Client: What surface of the target does the binder cover?

Consultant: A largely hydrophobic face of strands, plus an adjoining proline-rich loop, on a surface-adhesin protein E-like domain-containing protein from Rhodocyclales. All structures and outcomes here come from prediction, with nothing measured at the bench.

Client: These are the sequences.

Target: MKTIHLIFPLVLASFAGVSQAESLRGISVVNNGSYALDTDSIVHSNGKTAFTVLTNYTNKMKAPNGAEYMKASNTFLADCKAKTQALTGVTLMDGAGKTVYTYTPTPAEAPMITPEKNSLDDRIMQMACRAK

Starting 70-residue minibinder: SARSLIERYARKYERAIRRARKKDPEEARKALRSYERAIRFNRFLSSNPIFSGQYEKILRALERVYRELQ

Modelled complex:
């Protein structure tokens, strides 16, 4: 909850936990996990849209540092007109939500690429681009 | 198209390395190490079931072009 003059603590306090715990829109449950767009993460700026995707895997995964993870928080930057996106941040967490690995890829490592039409990546990006 | 952007991305690395090779062996080695890091990162992403389709295509393009440089 953010107020410029802290005048709405009563009304927005009932949603404070929701704002801090991210507002989620469930996208898909598939064979390997569940995925949600964090709608509170969506920022439209400079002709681009930044957003976060939260993932819960059904099985233990192995991070580049060898740690086991079961959750991910991945950030993206999209050009909604060009329909391209790049991965801009990786946070991997264990089943309890403790961070075990983070990485900020360079643009050379994670380029702006067009997702395949109607893929999960494409649908998530379209939702983020349409959000207000 | 998605394939066209992926191919251009891999060819950017190729061009950078070939230019560096003509100028300075040390810059060519640095550019090659950067390319190898990009391959490793995209391999990690391609092993992730959520990203696998798109990042597998990126990885394959990078590996193909990398082999052409050898």
């Amino acid at each position: 909850m953010k107020t410029i003059h802290l005048i709405f603590p009563l009304v927005l306090a009932s949603f404070a936990g929701v704002s801090q715990a991210e507002s989620l829109r469930g996208i898909s449950v598939v064979n390997n996990g569940s995925y949600a767009l964090d709608t509170d993460s969506i920022v439209h700026s400079n002709g681009k849209t930044a957003f976060t995707v939260l993932t819960n895997y059904t099985n233990k995964m192995k991070a580049p540092n060898g740690a086991e993870y079961m959750k991910a928080s991945n950030t993206f930057l999209a050009d909604c007109k060009a329909k391209t996106q790049a991965l801009t941040g990786v946070t991997l967490m264990d089943g309890a939500g403790k961070t075990v690995y983070t990485y900020t890829p360079t643009p050379a490592e994670a380029p702006m690429i067009t997702p395949e039409k109607n893929s999960l990546d494409d649908r998530i990006m379209q939702m983020a681009c349409r959000a207000k | 198209s998605a394939r066209s952007l992926i191919e251009r991305y891999a060819r950017k690395y190729e061009r950078a390395i070939r230019r560096a090779r003509k100028k300075d062996p040390e810059e060519a080695r640095k550019a090659l190490r950067s390319y190898e890091r990009a391959i490793r990162f995209n391999r990690f992403l391609s092993s992730n079931p959520i990203f696998s389709g798109q990042y597998e295509k990126i990885l394959r393009a990078l590996e193909r072009v990398y082999r052409e440089l050898q």

What does the binder swap F44V do?

Consultant: F44, on helix 2, rests against the target's P64 and L92. With valine, computed binding goes down sharply. The model cannot place the binder reliably, perhaps because valine is too short to span that patch.

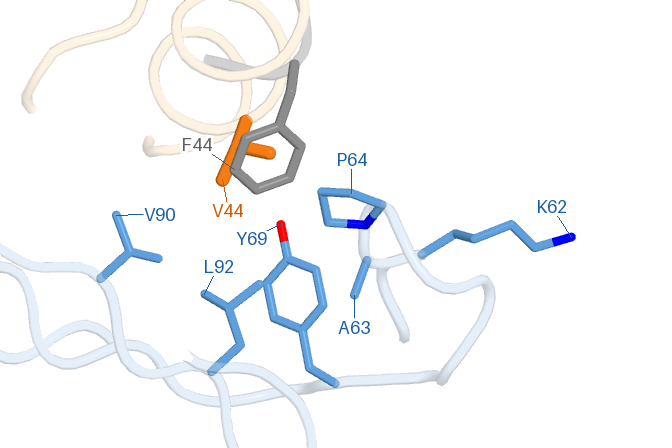
F44V near target P64, V90 and L92, with the old side chain gray, the new one orange and target residues blue. The close-ups each come from a single predicted structure, whose polar contacts are dashed; only those that persist from model to model count as bonds in the text.

Client: What about F44N/Y55S?

Consultant: Besides F44, this replaces helix 3's Y55, which grazes target F76 and L87. Predicted affinity decreases steeply, and no dependable complex emerges. Small polar groups probably cover these oily surfaces poorly.

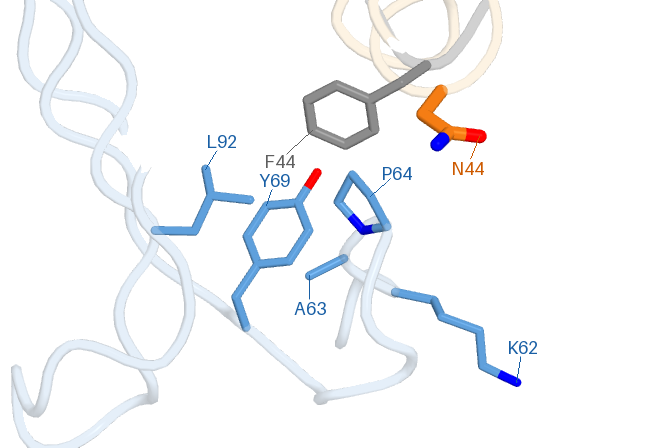
F44N beside target P64, Y69 and L92.

Client: And I6E/I50L/Y55T?

Consultant: I6 brushes target I113, Y55 skims F76 and L87, and I50, in the binder's loop, lies against Y35, T55 and Y57. This design is far less likely to bind, by the model. Its placement is uncertain, and no single swap can be blamed.

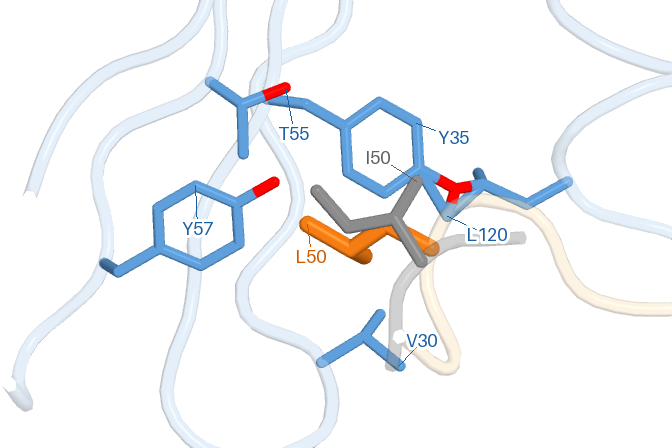
I50L with target Y35, T55 and Y57.

Client: How does I58V fare?

Consultant: I58, on helix 3, leans on target I113. Computed binding holds about steady. Valine hardly reaches I113, but binder Y55 now meets it, possibly compensating. The starting design remains the running best.

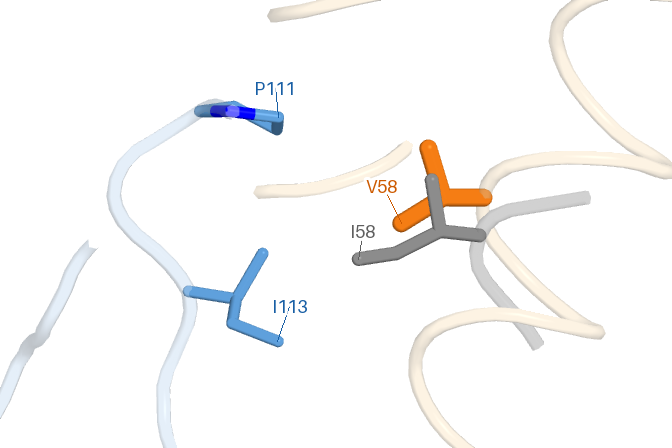
I58V near target P111 and I113.

Client: What happens with N48H?

Consultant: The binder's loop residue N48 touches and hydrogen-bonds to target Y57. Predicted affinity is essentially unchanged, and the swap is not kept. Histidine only grazes Y57 and Y69, suggesting that the hydrogen bond is dispensable.

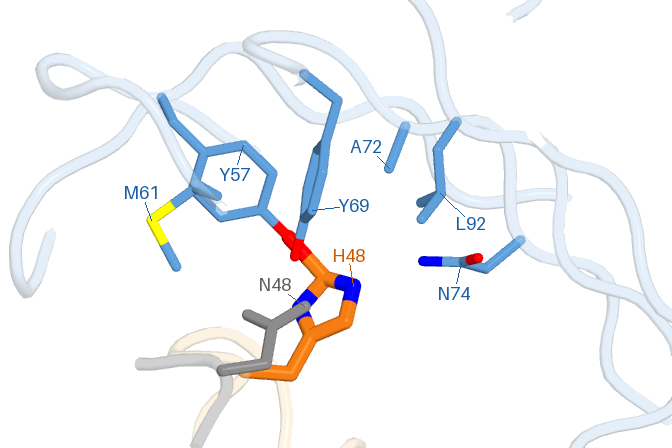
N48H among target Y57, Y69 and N74.

Client: And F44Y?

Consultant: This adds a hydroxyl to the ring lying against target P64 and L92. It is predicted to impair binding severely, leaving no trustworthy structure. The hydroxyl may crowd the site or be buried without a partner, so an aromatic ring alone seems insufficient.

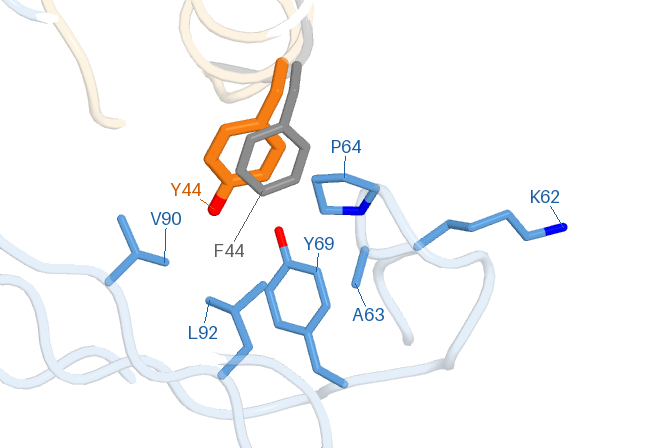
F44Y beside target P64, V90 and L92.

Client: What about N42H/F44I/Y55S?

Consultant: Alongside F44 and Y55, this changes helix 2's N42, which hydrogen-bonds to the target's E109 backbone. Computed binding goes far down, with no settled arrangement. Losing F44 could suffice, so N42's importance stays open.

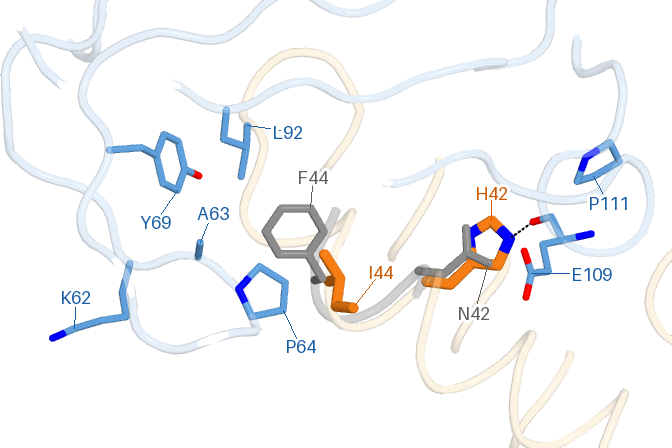
F44I and N42H with target P64, L92 and E109.

Client: How about L5Q/Y9F?

Consultant: On helix 1, L5 touches target I113, while Y9 contacts A108 and P111 and hydrogen-bonds to A108's backbone. Predicted affinity increases, making this the running best. Q5 keeps I113 and hydrogen-bonds to T114's side chain and backbone. F9 gives up its hydrogen bond but lies along A108, E109 and P111. An amide plausibly suits the loop's polar atoms and a plain ring its nonpolar parts, though the credit cannot be divided.

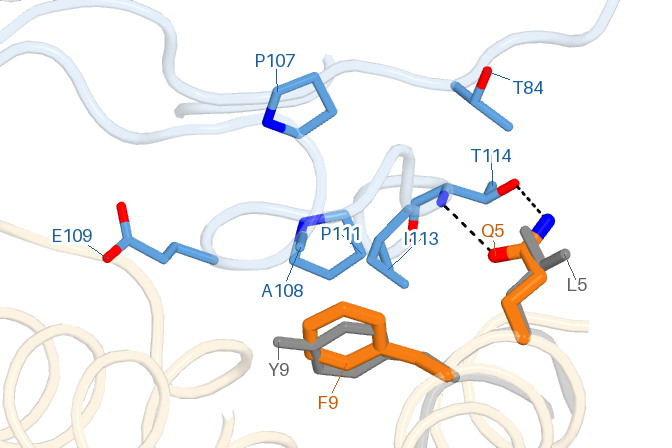
Y9F and L5Q along target A108, P111, I113 and T114.

Client: What does I6L/A38Y/F44L do?

Consultant: In the running best, I6 contacts target I113, helix 2's A38 skims A108 and E109, and F44 covers P64 and L92. The model rates this design much less likely to bind and finds no firm placement. Leucine may not replace the flat ring, though the other swaps could contribute.

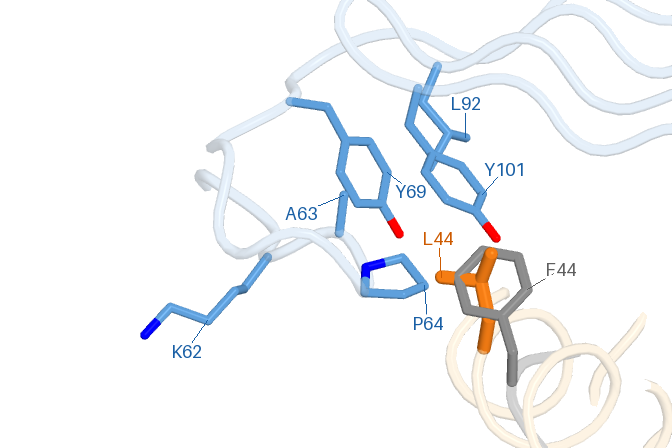
F44L near target P64, L92 and Y101.

Client: And R3E?

Consultant: R3, on helix 1, has no lasting target contact. Computed binding stays level, and the swap is dropped. Glutamate finds no steady partner either, which probably explains why reversing the charge matters little.

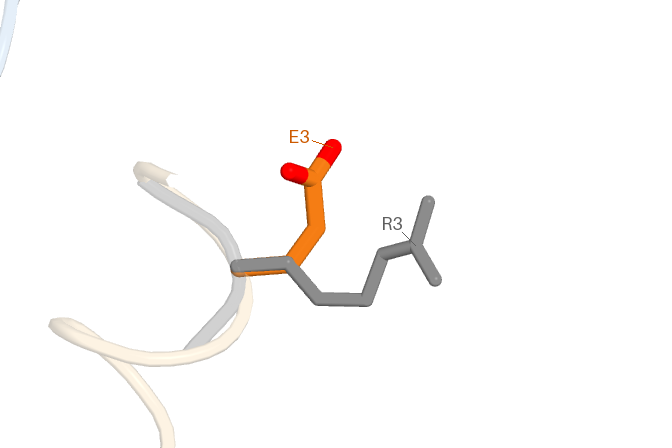
R3E, with no target residue close enough to draw.

Client: What about L45I/N48M/I58V?

Consultant: Helix 2's L45 sits against target L87, N48 hydrogen-bonds to Y57, and I58 brushes P111 and I113. Together the swaps are predicted to improve binding, and they join the running best. I45 retains L87, V58 settles against P111, and M48 lightly touches Y57, Y69, A72, N74 and L92. A closer hydrophobic fit may be responsible, but I58V alone was neutral earlier, and neither other swap is isolated.

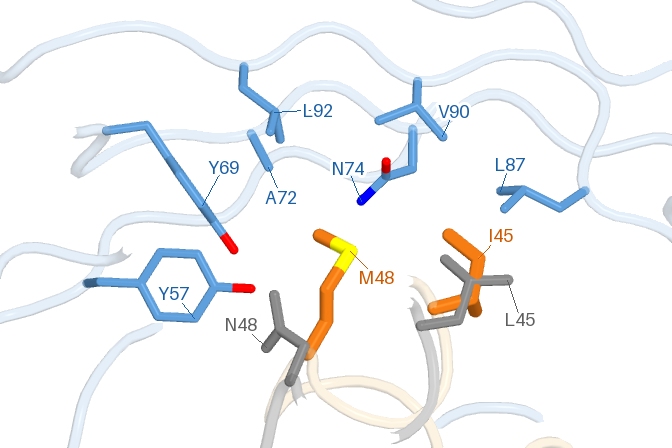
N48M and L45I among target Y57, Y69, L87 and L92.

Client: How does F9M/A38R/F41V do?

Consultant: F9 lines target A108, E109 and P111, and A38 touches E109. F41, on helix 2, nestles among L87, Y103, P105, E109 and A110. Predicted affinity decreases greatly. V41 retains only Y103, M9 scarcely reaches A108, and binder Q5 loses its contacts. R38 hydrogen-bonds to A108's backbone, apparently too little to offset losing both rings.

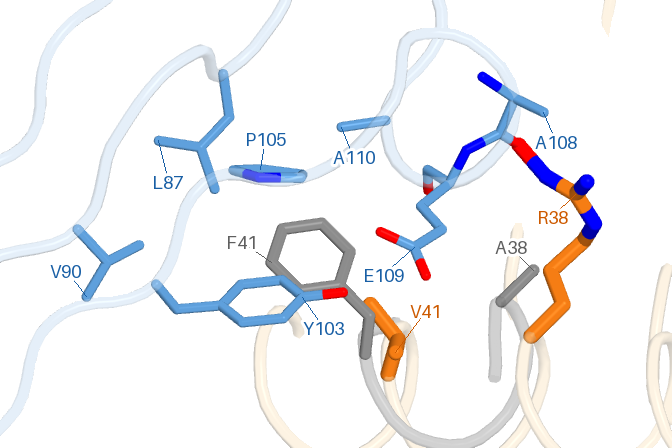
F41V and A38R with target L87, Y103, A108 and E109.

Client: And F41N/F51K/K57H?

Consultant: Besides F41, this replaces the binder loop's F51, against target N74, F76 and L87, and helix 3's K57, salt-bridged to E116. Computed binding goes down heavily, and the complex is unresolved. Putting polar or charged groups on hydrophobic patches is a likely cause.

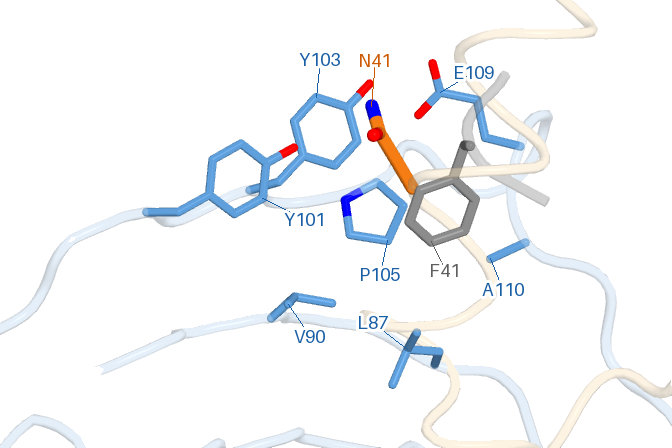
F41N laid onto the earlier design's pose, near target L87, Y103 and P105.

Client: What happens with A38M/F41K/S52H?

Consultant: A38 touches target E109, F41 fills the neighboring hollow, and the binder loop's S52 hydrogen-bonds to D121 through both side chain and backbone. The combination is predicted to impair binding badly, with no credible docking. Lysine's charge may suit that hollow poorly, although every F41 swap comes with others.

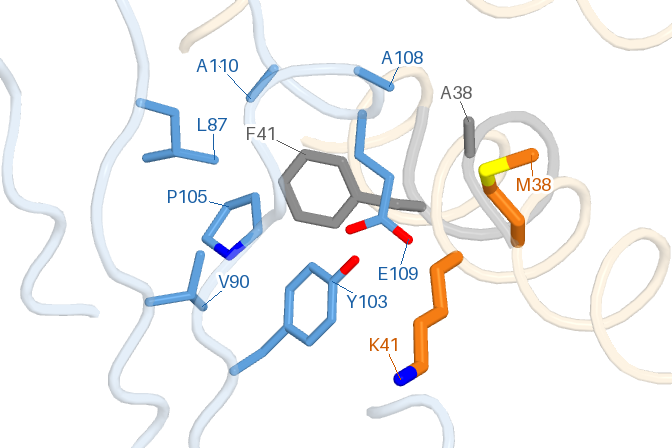
F41K and A38M near target L87, Y103, P105 and E109.

Client: What about Y13H?

Consultant: Y13, on helix 1, touches target A108 and hydrogen-bonds to its backbone. With histidine the design is more likely to bind, by the model, and becomes the running best. H13 preserves both interactions, while binder F9 gains A110, R37 gains E109 and I50 gains T55. The smaller ring may let the binder sit closer.

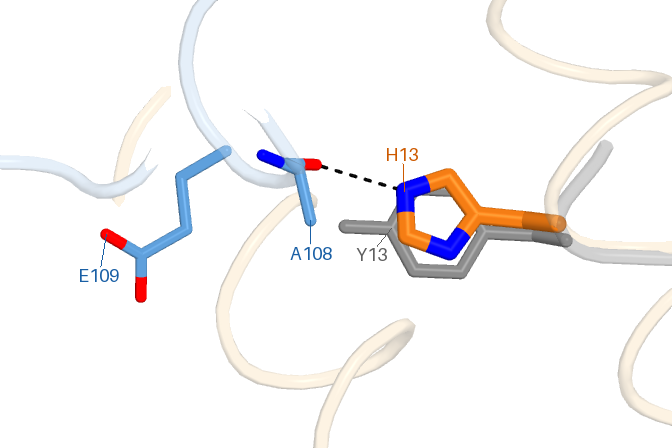
Y13H beside target A108 and E109.

Client: And I50E?

Consultant: I50 lies across target Y35, T55 and Y57. Predicted affinity hardly moves, so the swap is not adopted. E50 keeps both tyrosines and hydrogen-bonds to Y57, perhaps balancing the loss of binder S52's bonds to D121 and Y55's contact with L87.

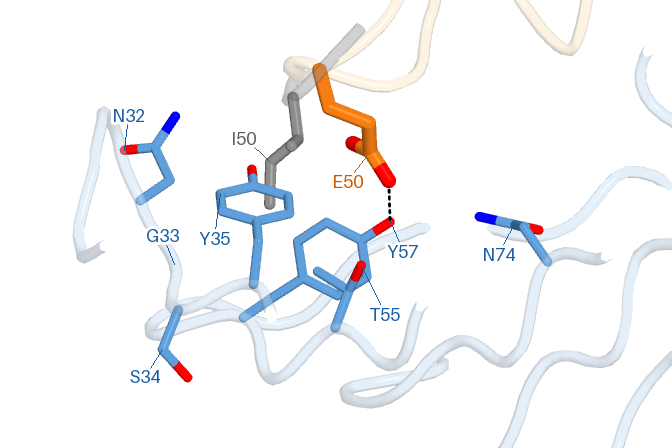
I50E with target Y35, T55 and Y57.

Client: Which design is best overall?

Consultant: The one carrying L5Q/Y9F/Y13H/L45I/N48M/I58V. It has a confidently modelled interface and is far more likely to bind than the start, by the model.

Final sequence: SARSQIERFARKHERAIRRARKKDPEEARKALRSYERAIRFNRFISSMPIFSGQYEKVLRALERVYRELQ

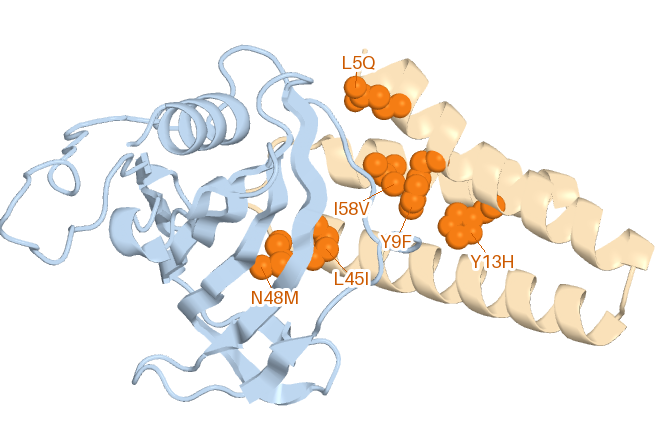
The final complex, target pale blue and binder pale orange, with side chains that differ from the start as orange spheres.

Client: So what does this target want from a binder?

Consultant: The predictions favor phenylalanine at binder position 44, against target P64, V90 and L92; even valine or tyrosine alone is very costly. They also favor F41 among L87, Y103 and P105, and F51 against F76 and L87, though that evidence comes from combined swaps. Hydrophobic I45, M48, Y55 and V58 surround these rings.

Along the target's A108 to T114 loop, they favor a nonpolar ring at 9 and hydrogen-bonding side chains: glutamine at 5 and histidine at 13, with asparagine retained at 42. Binder R37 and K57 pair with target E109 and E116. Position 3 tolerates a charge reversal, and 50 accepts glutamate. Avoid replacing F44, and be wary of small, polar or charged substitutes for F41, F51 and Y55.